User: The target is a CDI immunity protein domain-containing protein from Xanthomonas: MDYLYGQPYDFSDKRWILKGYFDIIHSQGSLIEAASLLVKKWGFSTDGAYCRFPDENSLFEEDRFIGVEFCLDNFFTEDSVLIVSEREFFEFLAKSLEIYDRLHPSESAKVFPIIDQARIMQEISN
The starting design is an 85-residue minibinder: MDEEKKNKQNMRLTRLYVALKRKGYLEPGFTLRKFKNYLGDPENAEELLFKLQVEFGADEEFIEKIKKAFSEEELEDIIEFLKEI

The predicted pose of the binder on its target:
């Protein structure tokens, strides 16, 4: 089985949630599709995991956060929620796609434009 | 259904799930997967639609937020989306 990061995760590092999210999306065959939406800040949700961007105009308080929210609840007994900065989000998105490229070099033409955009967004984000 | 429309419906469903979970209307440990499975049963979907349209416990402020954030048509679209997958 090919994983981007793979278990065991270091659960003492909250960023395990990021690794888990991208491993789930990759295992479902959705990484390129998800990345193409995530790089636009559209969010991406699947069974047991989601990535959301805030809506400061929402009527729901839970939508008015700062950063990028990840939740990973499909493989674990507890909800795992992490909010990271946009800069950290784009950094991790680009890293995940770079790992994907090493695993699937025949797909580089699809992946490199998204990596390039993610790195640009990383540089201009807080 | 194209990929952008599918993603919009998935994110709309996710927003509803988060709203319900944070208000305590979903049991502890109720995951997004369980929520999707729950709504895949037509009786459960109709029960949820009824609660969201009429009253959800005594929390009238939450019901008004739901009604403003989700039209009846949008809620029905989410339910129909779940039947297609």
């Amino acid at each position: 089985m090919d994983y981007l990061y793979g278990q065991p995760y270091d659960f003492s590092d909250k960023r395990w949630i990021l690794k888990g999210y991208f491993d789930i999306i990759h295992s479902q065959g959705s990484l390129i599709e998800a990345a193409s939406l995530l790089v636009k800040k559209w969010g991406f949700s699947t069974d047991g995991a989601y990535c959301r961007f805030p809506d400061e105009n929402s009527l729901f308080e839970e939508d008015r956060f700062i950063g990028v929210e990840f939740c990973l609840d499909n493989f674990f007994t507890e909800d795992s929620v992490l909010i990271v900065s946009e800069r950290e989000f784009f950094e991790f998105l680009a890293k995940s796609l770079e790992i994907y490229d090493r695993l699937h070099p025949s797909e580089s033409a699809k992946v490199f434009p998204i990596i390039d955009q993610a790195r640009i967004m990383q540089e201009i984000s807080n | 259904m194209d990929e952008e429309k599918k993603n919009k419906q998935n994110m709309r469903l996710t927003r509803l799930y988060v709203a319900l979970k944070r208000k305590g209307y979903l049991e502890p440990g109720f995951t997004l997967r369980k929520f999707k499975n729950y709504l895949g049963d037509p009786e459960n979907a109709e029960e949820l639609l009824f609660k969201l349209q009429v009253e959800f416990g005594a929390d009238e402020e939450f019901i008004e937020k739901i009604k403003k954030a989700f039209s009846e048509e949008e809620l029905e679209d989410i339910i129909e989306f779940l039947k297609e997958i």
Where do they meet?

Expert: Binder helix 1 runs along the target's L37, W42, G43, F44, S45, Y50 and R52. Helix 2 reaches the target's D47 and D73, and helix 4 covers its loop residues L59 and F60. All structures and binding effects here are model predictions, and experiments might show something different.

User: What happens with M11Q and K65V together?

Expert: The pair is predicted to be tolerated, with no gain, so the start remains the working design. In helix 1, M11 rests against the target's G43 and F44, whereas polar glutamine only grazes W42 and G43. In helix 4, valine keeps the lysine's contacts with the target's L59 and F60.

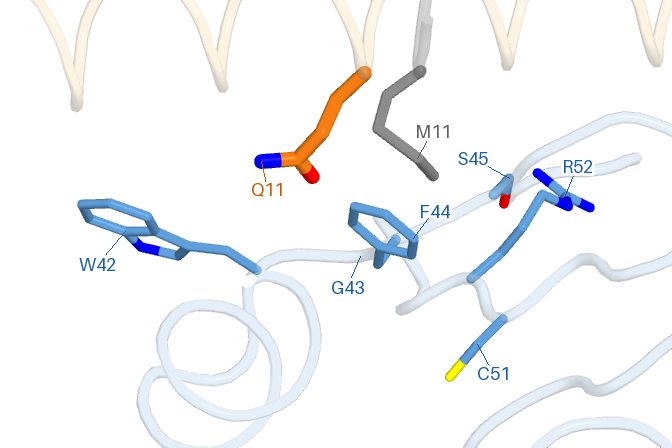
M11Q near the target's W42, G43 and F44, with the old side chain gray, the new one orange and target residues blue. These views use one predicted model apiece and draw its polar contacts as dashes; the text goes by what most predictions agree on, which may be fewer bonds.

User: What about N10D?

Expert: Predicted affinity stays about level, and the mutation is not kept. This helix 1 asparagine only brushes the target's S45 and aspartate makes no lasting contact, so there seems little to lose.

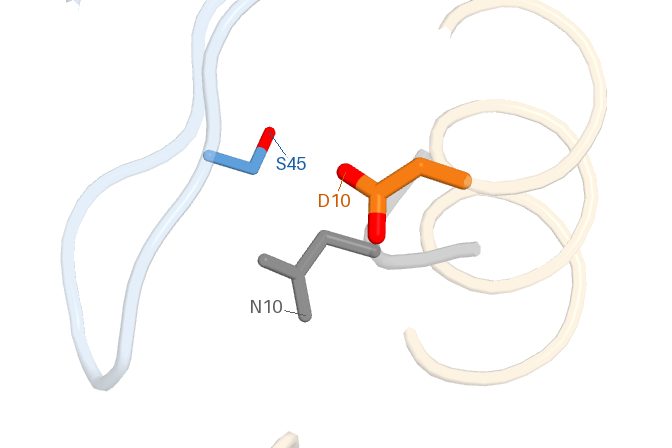
N10D beside the target's S45.

User: And Y17N with T31E?

Expert: The design is about as likely to bind, by the model, and neither mutation carries forward. Shortening Y17 in helix 1 removes its hydrogen bond to the target's D73. The new loop glutamate touches the target's D47, bringing like charges together, while binder E4 gains a salt bridge to the target's K40. These effects may offset one another.

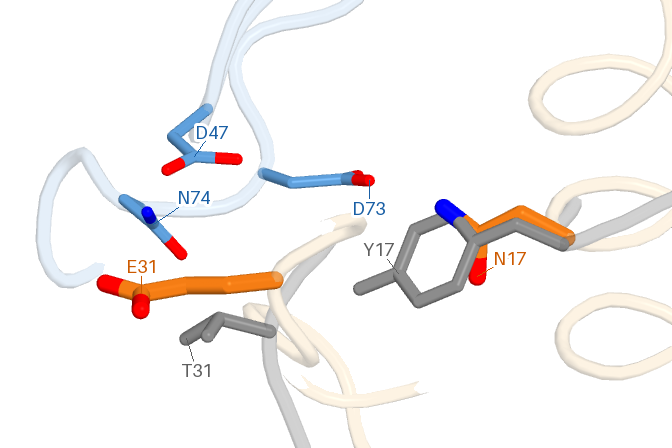
T31E and Y17N near the target's D47, D73 and N74, with the old binder laid onto the new pose.

User: How does M11W fare?

Expert: It is predicted to be severely damaging and is dropped. The binder no longer settles into a reliable position, so there are no new contacts to read. Methionine is slim and flexible, and a rigid double ring probably cannot fit its place against the target's G43 and F44.

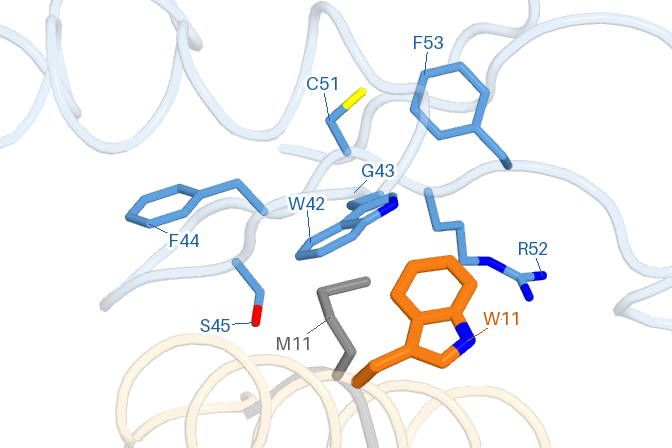
M11W with the target's W42, G43, F44 and R52.

User: What does A19N do?

Expert: The modelled interface is about as good as before, so alanine stays. Its methyl group in helix 1 meets the target's F60, which asparagine hardly reaches. Binder Y17 also loses its hydrogen bond to the target's D73, again at no evident cost.

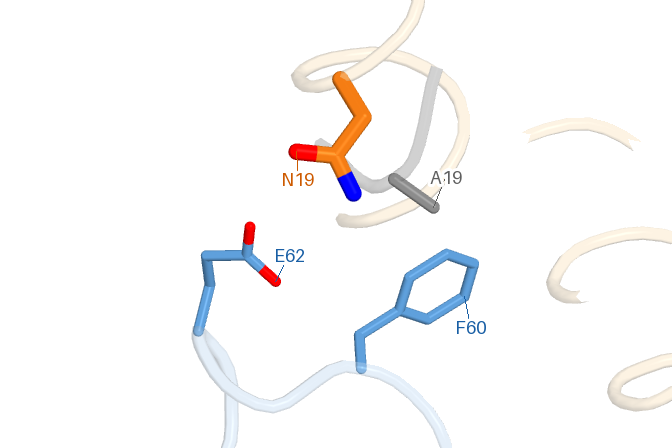
A19N next to the target's F60 and E62.

User: And M11V?

Expert: Valine is predicted to be tolerated, though it is not adopted. It keeps contact with the target's G43 and gives up F44. Taken with glutamine and tryptophan, this suggests that the position accepts lost contact more readily than added bulk.

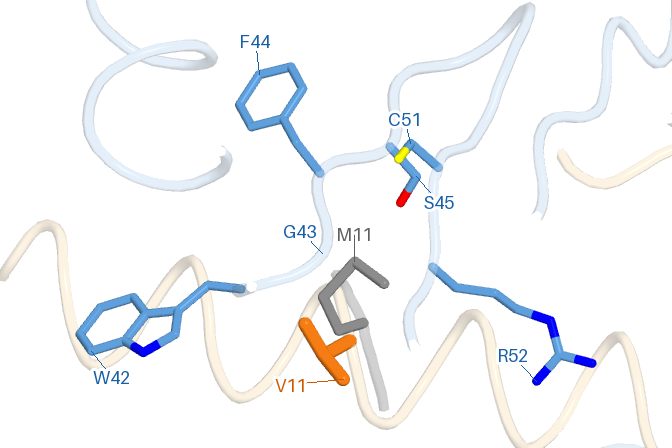
M11V near the target's G43 and F44.

User: What about L32A?

Expert: Predicted affinity hardly moves, and leucine stays. In helix 2, L32 hydrogen-bonds through its backbone to the target's D73, while alanine only skims that residue. That bond appears dispensable here.

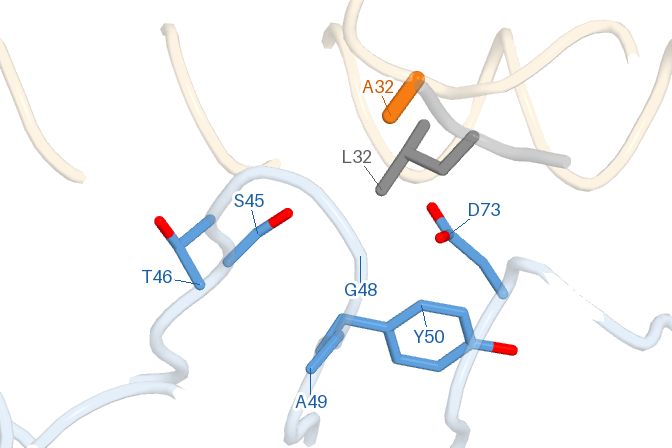
L32A among the target's T46, Y50 and D73.

User: How about E3K?

Expert: Predicted affinity increases greatly, and this becomes the working design. E3, early in helix 1, has no persistent target contact, and lysine comes just within reach of the target's E33. Salt bridges also appear from binder E4 to target K40 and from binder K23 to target E61. So faint a direct contact hardly explains the gain, but swapping a negative charge for a positive one plausibly suits this acidic target.

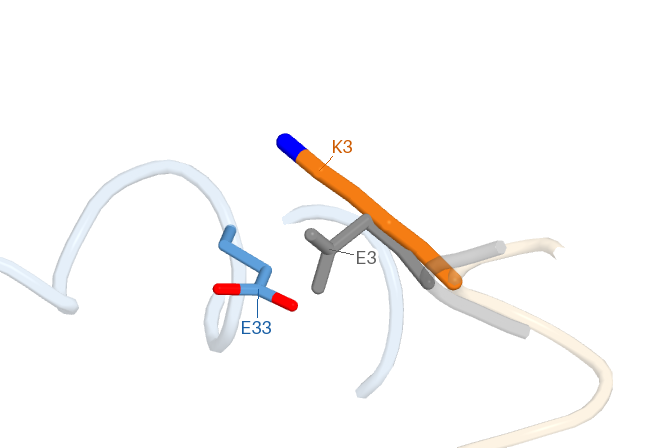
E3K and the target's E33.

User: What follows from F70V?

Expert: By the model, binding is about as likely as for the working design, which stands. The loop phenylalanine leans on the target's F60, and valine loses that contact, as does binder K65. This aromatic pairing seems to be optional.

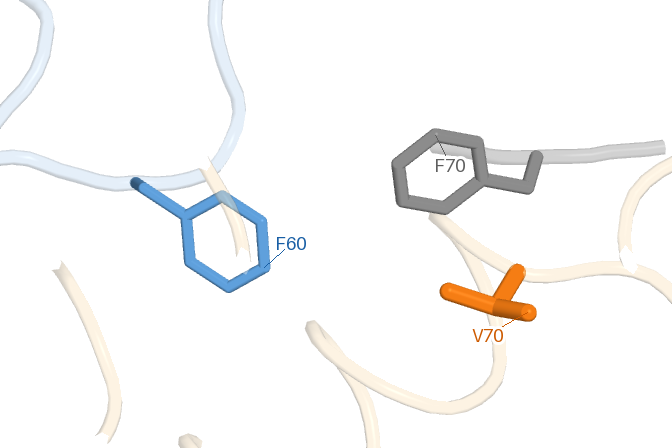
F70V opposite the target's F60.

User: And N7F?

Expert: The modelled interface deteriorates sharply, so asparagine stays. In helix 1, N7 lies against the target's L37 and hydrogen-bonds to the backbone of G43. Phenylalanine touches the target's L37 and E33, but its ring cannot make that bond. Salt bridges from binder E4 and K23 also disappear. Extra nonpolar surface apparently cannot replace a well-placed amide.

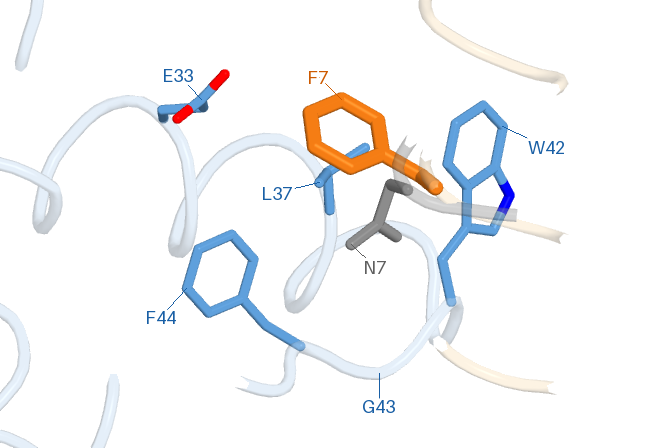
N7F with the target's E33, L37 and G43.

User: What about L32V with K65R?

Expert: This design is less likely to bind, by the model, and is set aside. Valine preserves the backbone hydrogen bond to the target's D73. Arginine still touches the target's L59, but loses the lysine's contact with F60 and its salt bridge to E61. Those losses may matter, though the two mutations cannot be judged separately.

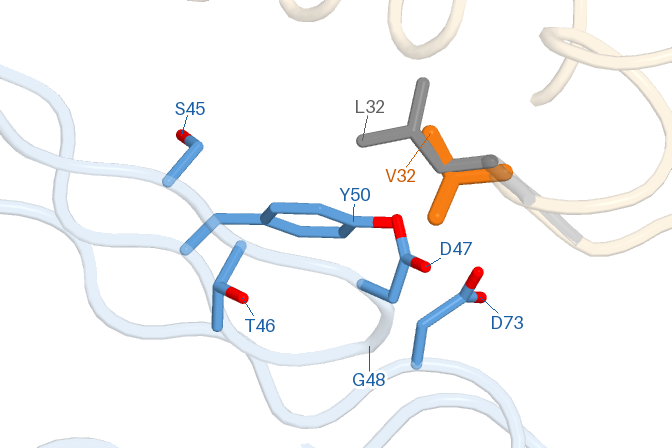
L32V near the target's T46, Y50 and D73.

User: And R33K with A69Q?

Expert: The modelled interface improves, and both mutations join the working design. In helix 2, lysine still touches the target's D47 but lacks the arginine's salt bridge. In helix 4, alanine meets only the target's F60, while glutamine keeps that contact and hydrogen-bonds to S58 and the backbone of L59. An amide reaching the loop's polar groups is a plausible explanation, but neither mutation is tested alone.

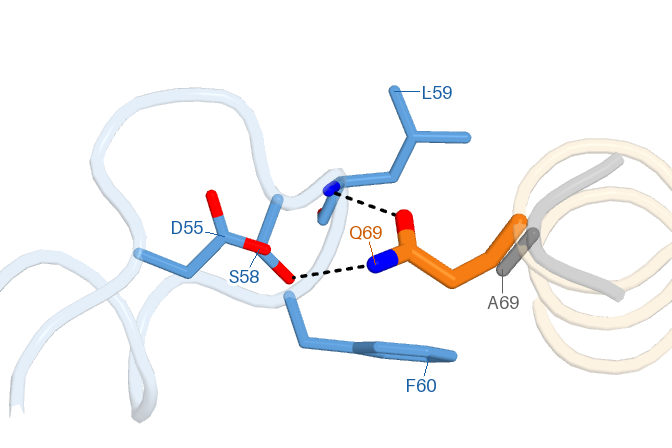
A69Q beside the target's S58, L59 and F60.

User: What does N7T do?

Expert: Predicted affinity decreases steeply, and the mutation is discarded. Threonine keeps contact with the target's L37 but loses the hydrogen bond to the G43 backbone, perhaps because it is too short. A large ring and a small polar side chain both lose this bond and both fare badly, which points to its importance.

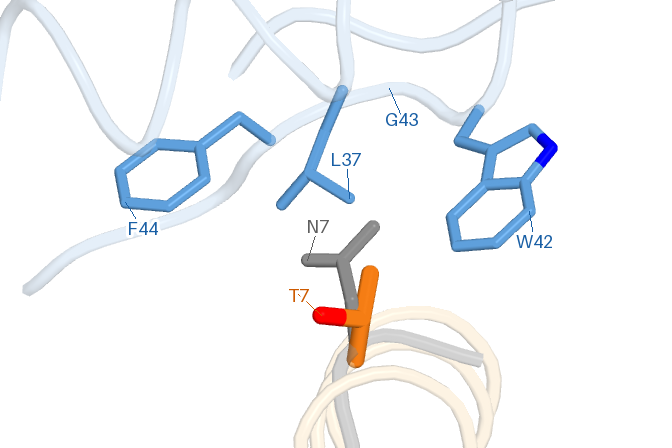
N7T near the target's L37 and G43.

User: How does D2S fare?

Expert: It is predicted to be advantageous and enters the working design. Neither residue, in the binder's opening loop, holds a contact with the target, and binder T14 and Y17 actually lose hydrogen bonds to the target's S45 and D73. The contacts do not explain the gain, although shedding negative charge may help.

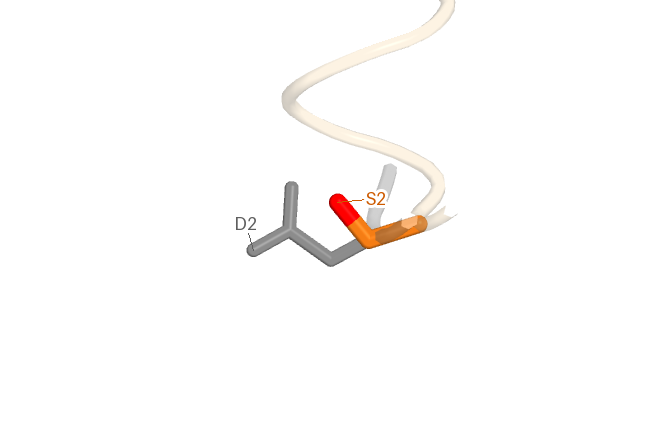
D2S, with no target residue close enough to be drawn.

User: What about M11I with L32G?

Expert: The design is far less likely to bind, by the model, and is rejected. In the working design, M11 nestles against the target's G43, F44, S45 and R52, and L32 against Y50. After the mutations, no dependable binding arrangement emerges. Branched isoleucine might fit poorly, though valine is tolerated there earlier, or glycine might loosen helix 2. Neither can be singled out.

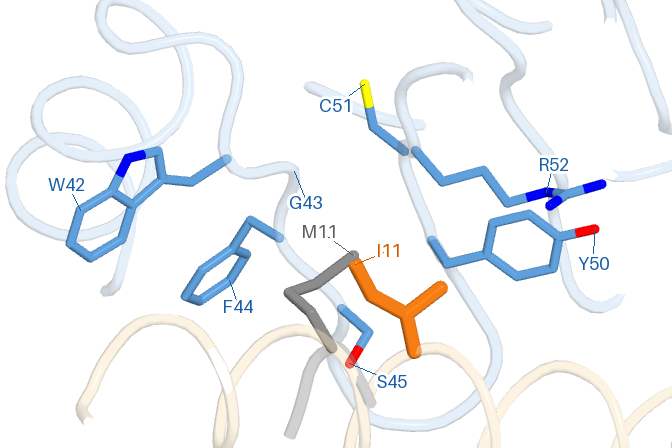
M11I among the target's G43, F44, S45 and R52.

User: And R15K?

Expert: The modelled interface holds about steady, so arginine stays. By now R15 in helix 1 only just reaches the target's D55 and D63, while lysine forms salt bridges with both. However, binder Y17 and L32 lose contact with the target's Y50, which may cancel any benefit.

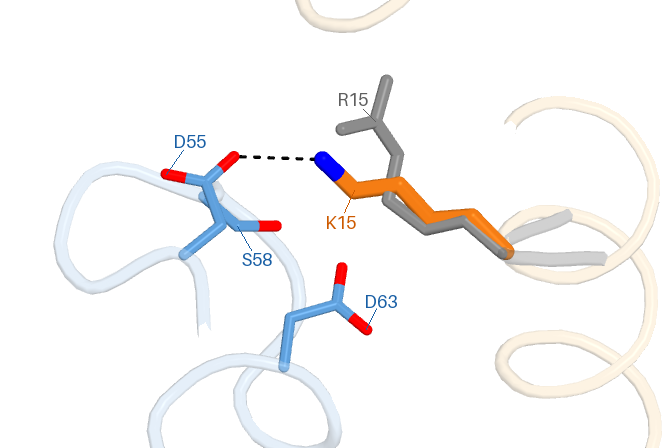
R15K facing the target's D55, S58 and D63.

User: What about K36R?

Expert: It is predicted to be tolerated, without benefit, and is not kept. In the working design this helix 2 lysine has no stable contact, and arginine merely brushes the target's S45, T46 and D47. Binder T14 and Y17 regain their hydrogen bonds, while K3 and K21 lose contacts.

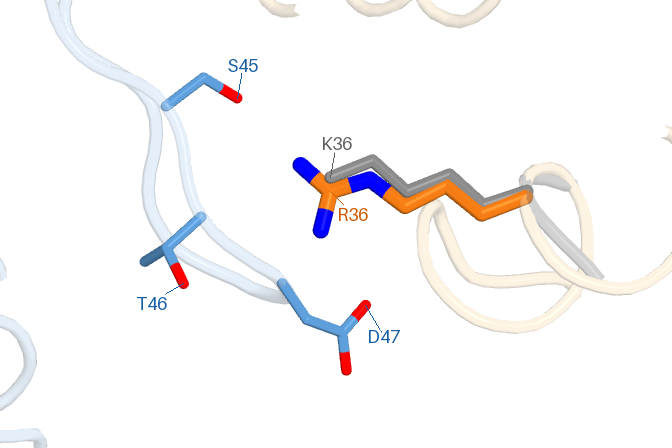
K36R near the target's S45, T46 and D47.

User: Which design comes out best overall?

Expert: The one carrying D2S, E3K, R33K and A69Q, which has a confidently modelled interface and is far more likely to bind than the start, by the model: MSKEKKNKQNMRLTRLYVALKRKGYLEPGFTLKKFKNYLGDPENAEELLFKLQVEFGADEEFIEKIKKQFSEEELEDIIEFLKEI

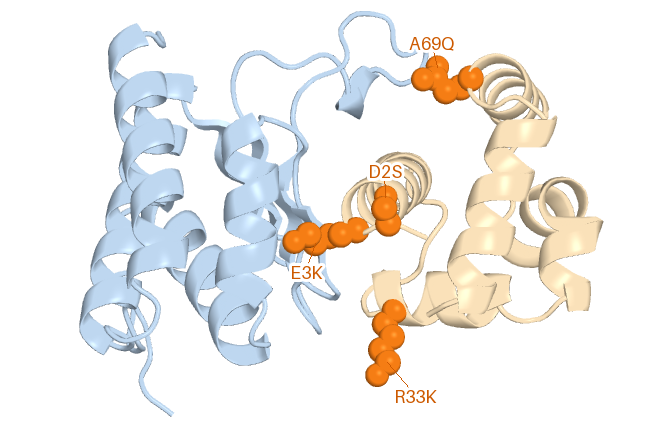
The final complex, with the target pale blue, the binder pale orange and side chains that differ from the start as orange spheres.

User: So what does this target want from a binder?

Expert: The predictions favor an interface built around helix 1, with asparagine at binder position 7 bonding to the backbone of the target's G43, and flexible methionine at 11 lying across G43, F44, S45 and R52. Glutamine and valine are tolerated at 11. The target's Y50 is covered by binder T14, Y17 and L32, and its F60 by binder A19, F62, K65 and Q69, though several of these accept substitution.

They also favor less negative charge at the binder's start, with serine at 2 and lysine at 3 near the target's E33. Glutamine at 69, bonding to the target's S58 and L59, is favored in company with lysine at 33. The binder mutations they advise against are phenylalanine or threonine at 7, tryptophan at 11, and the pairs M11I with L32G and L32V with K65R.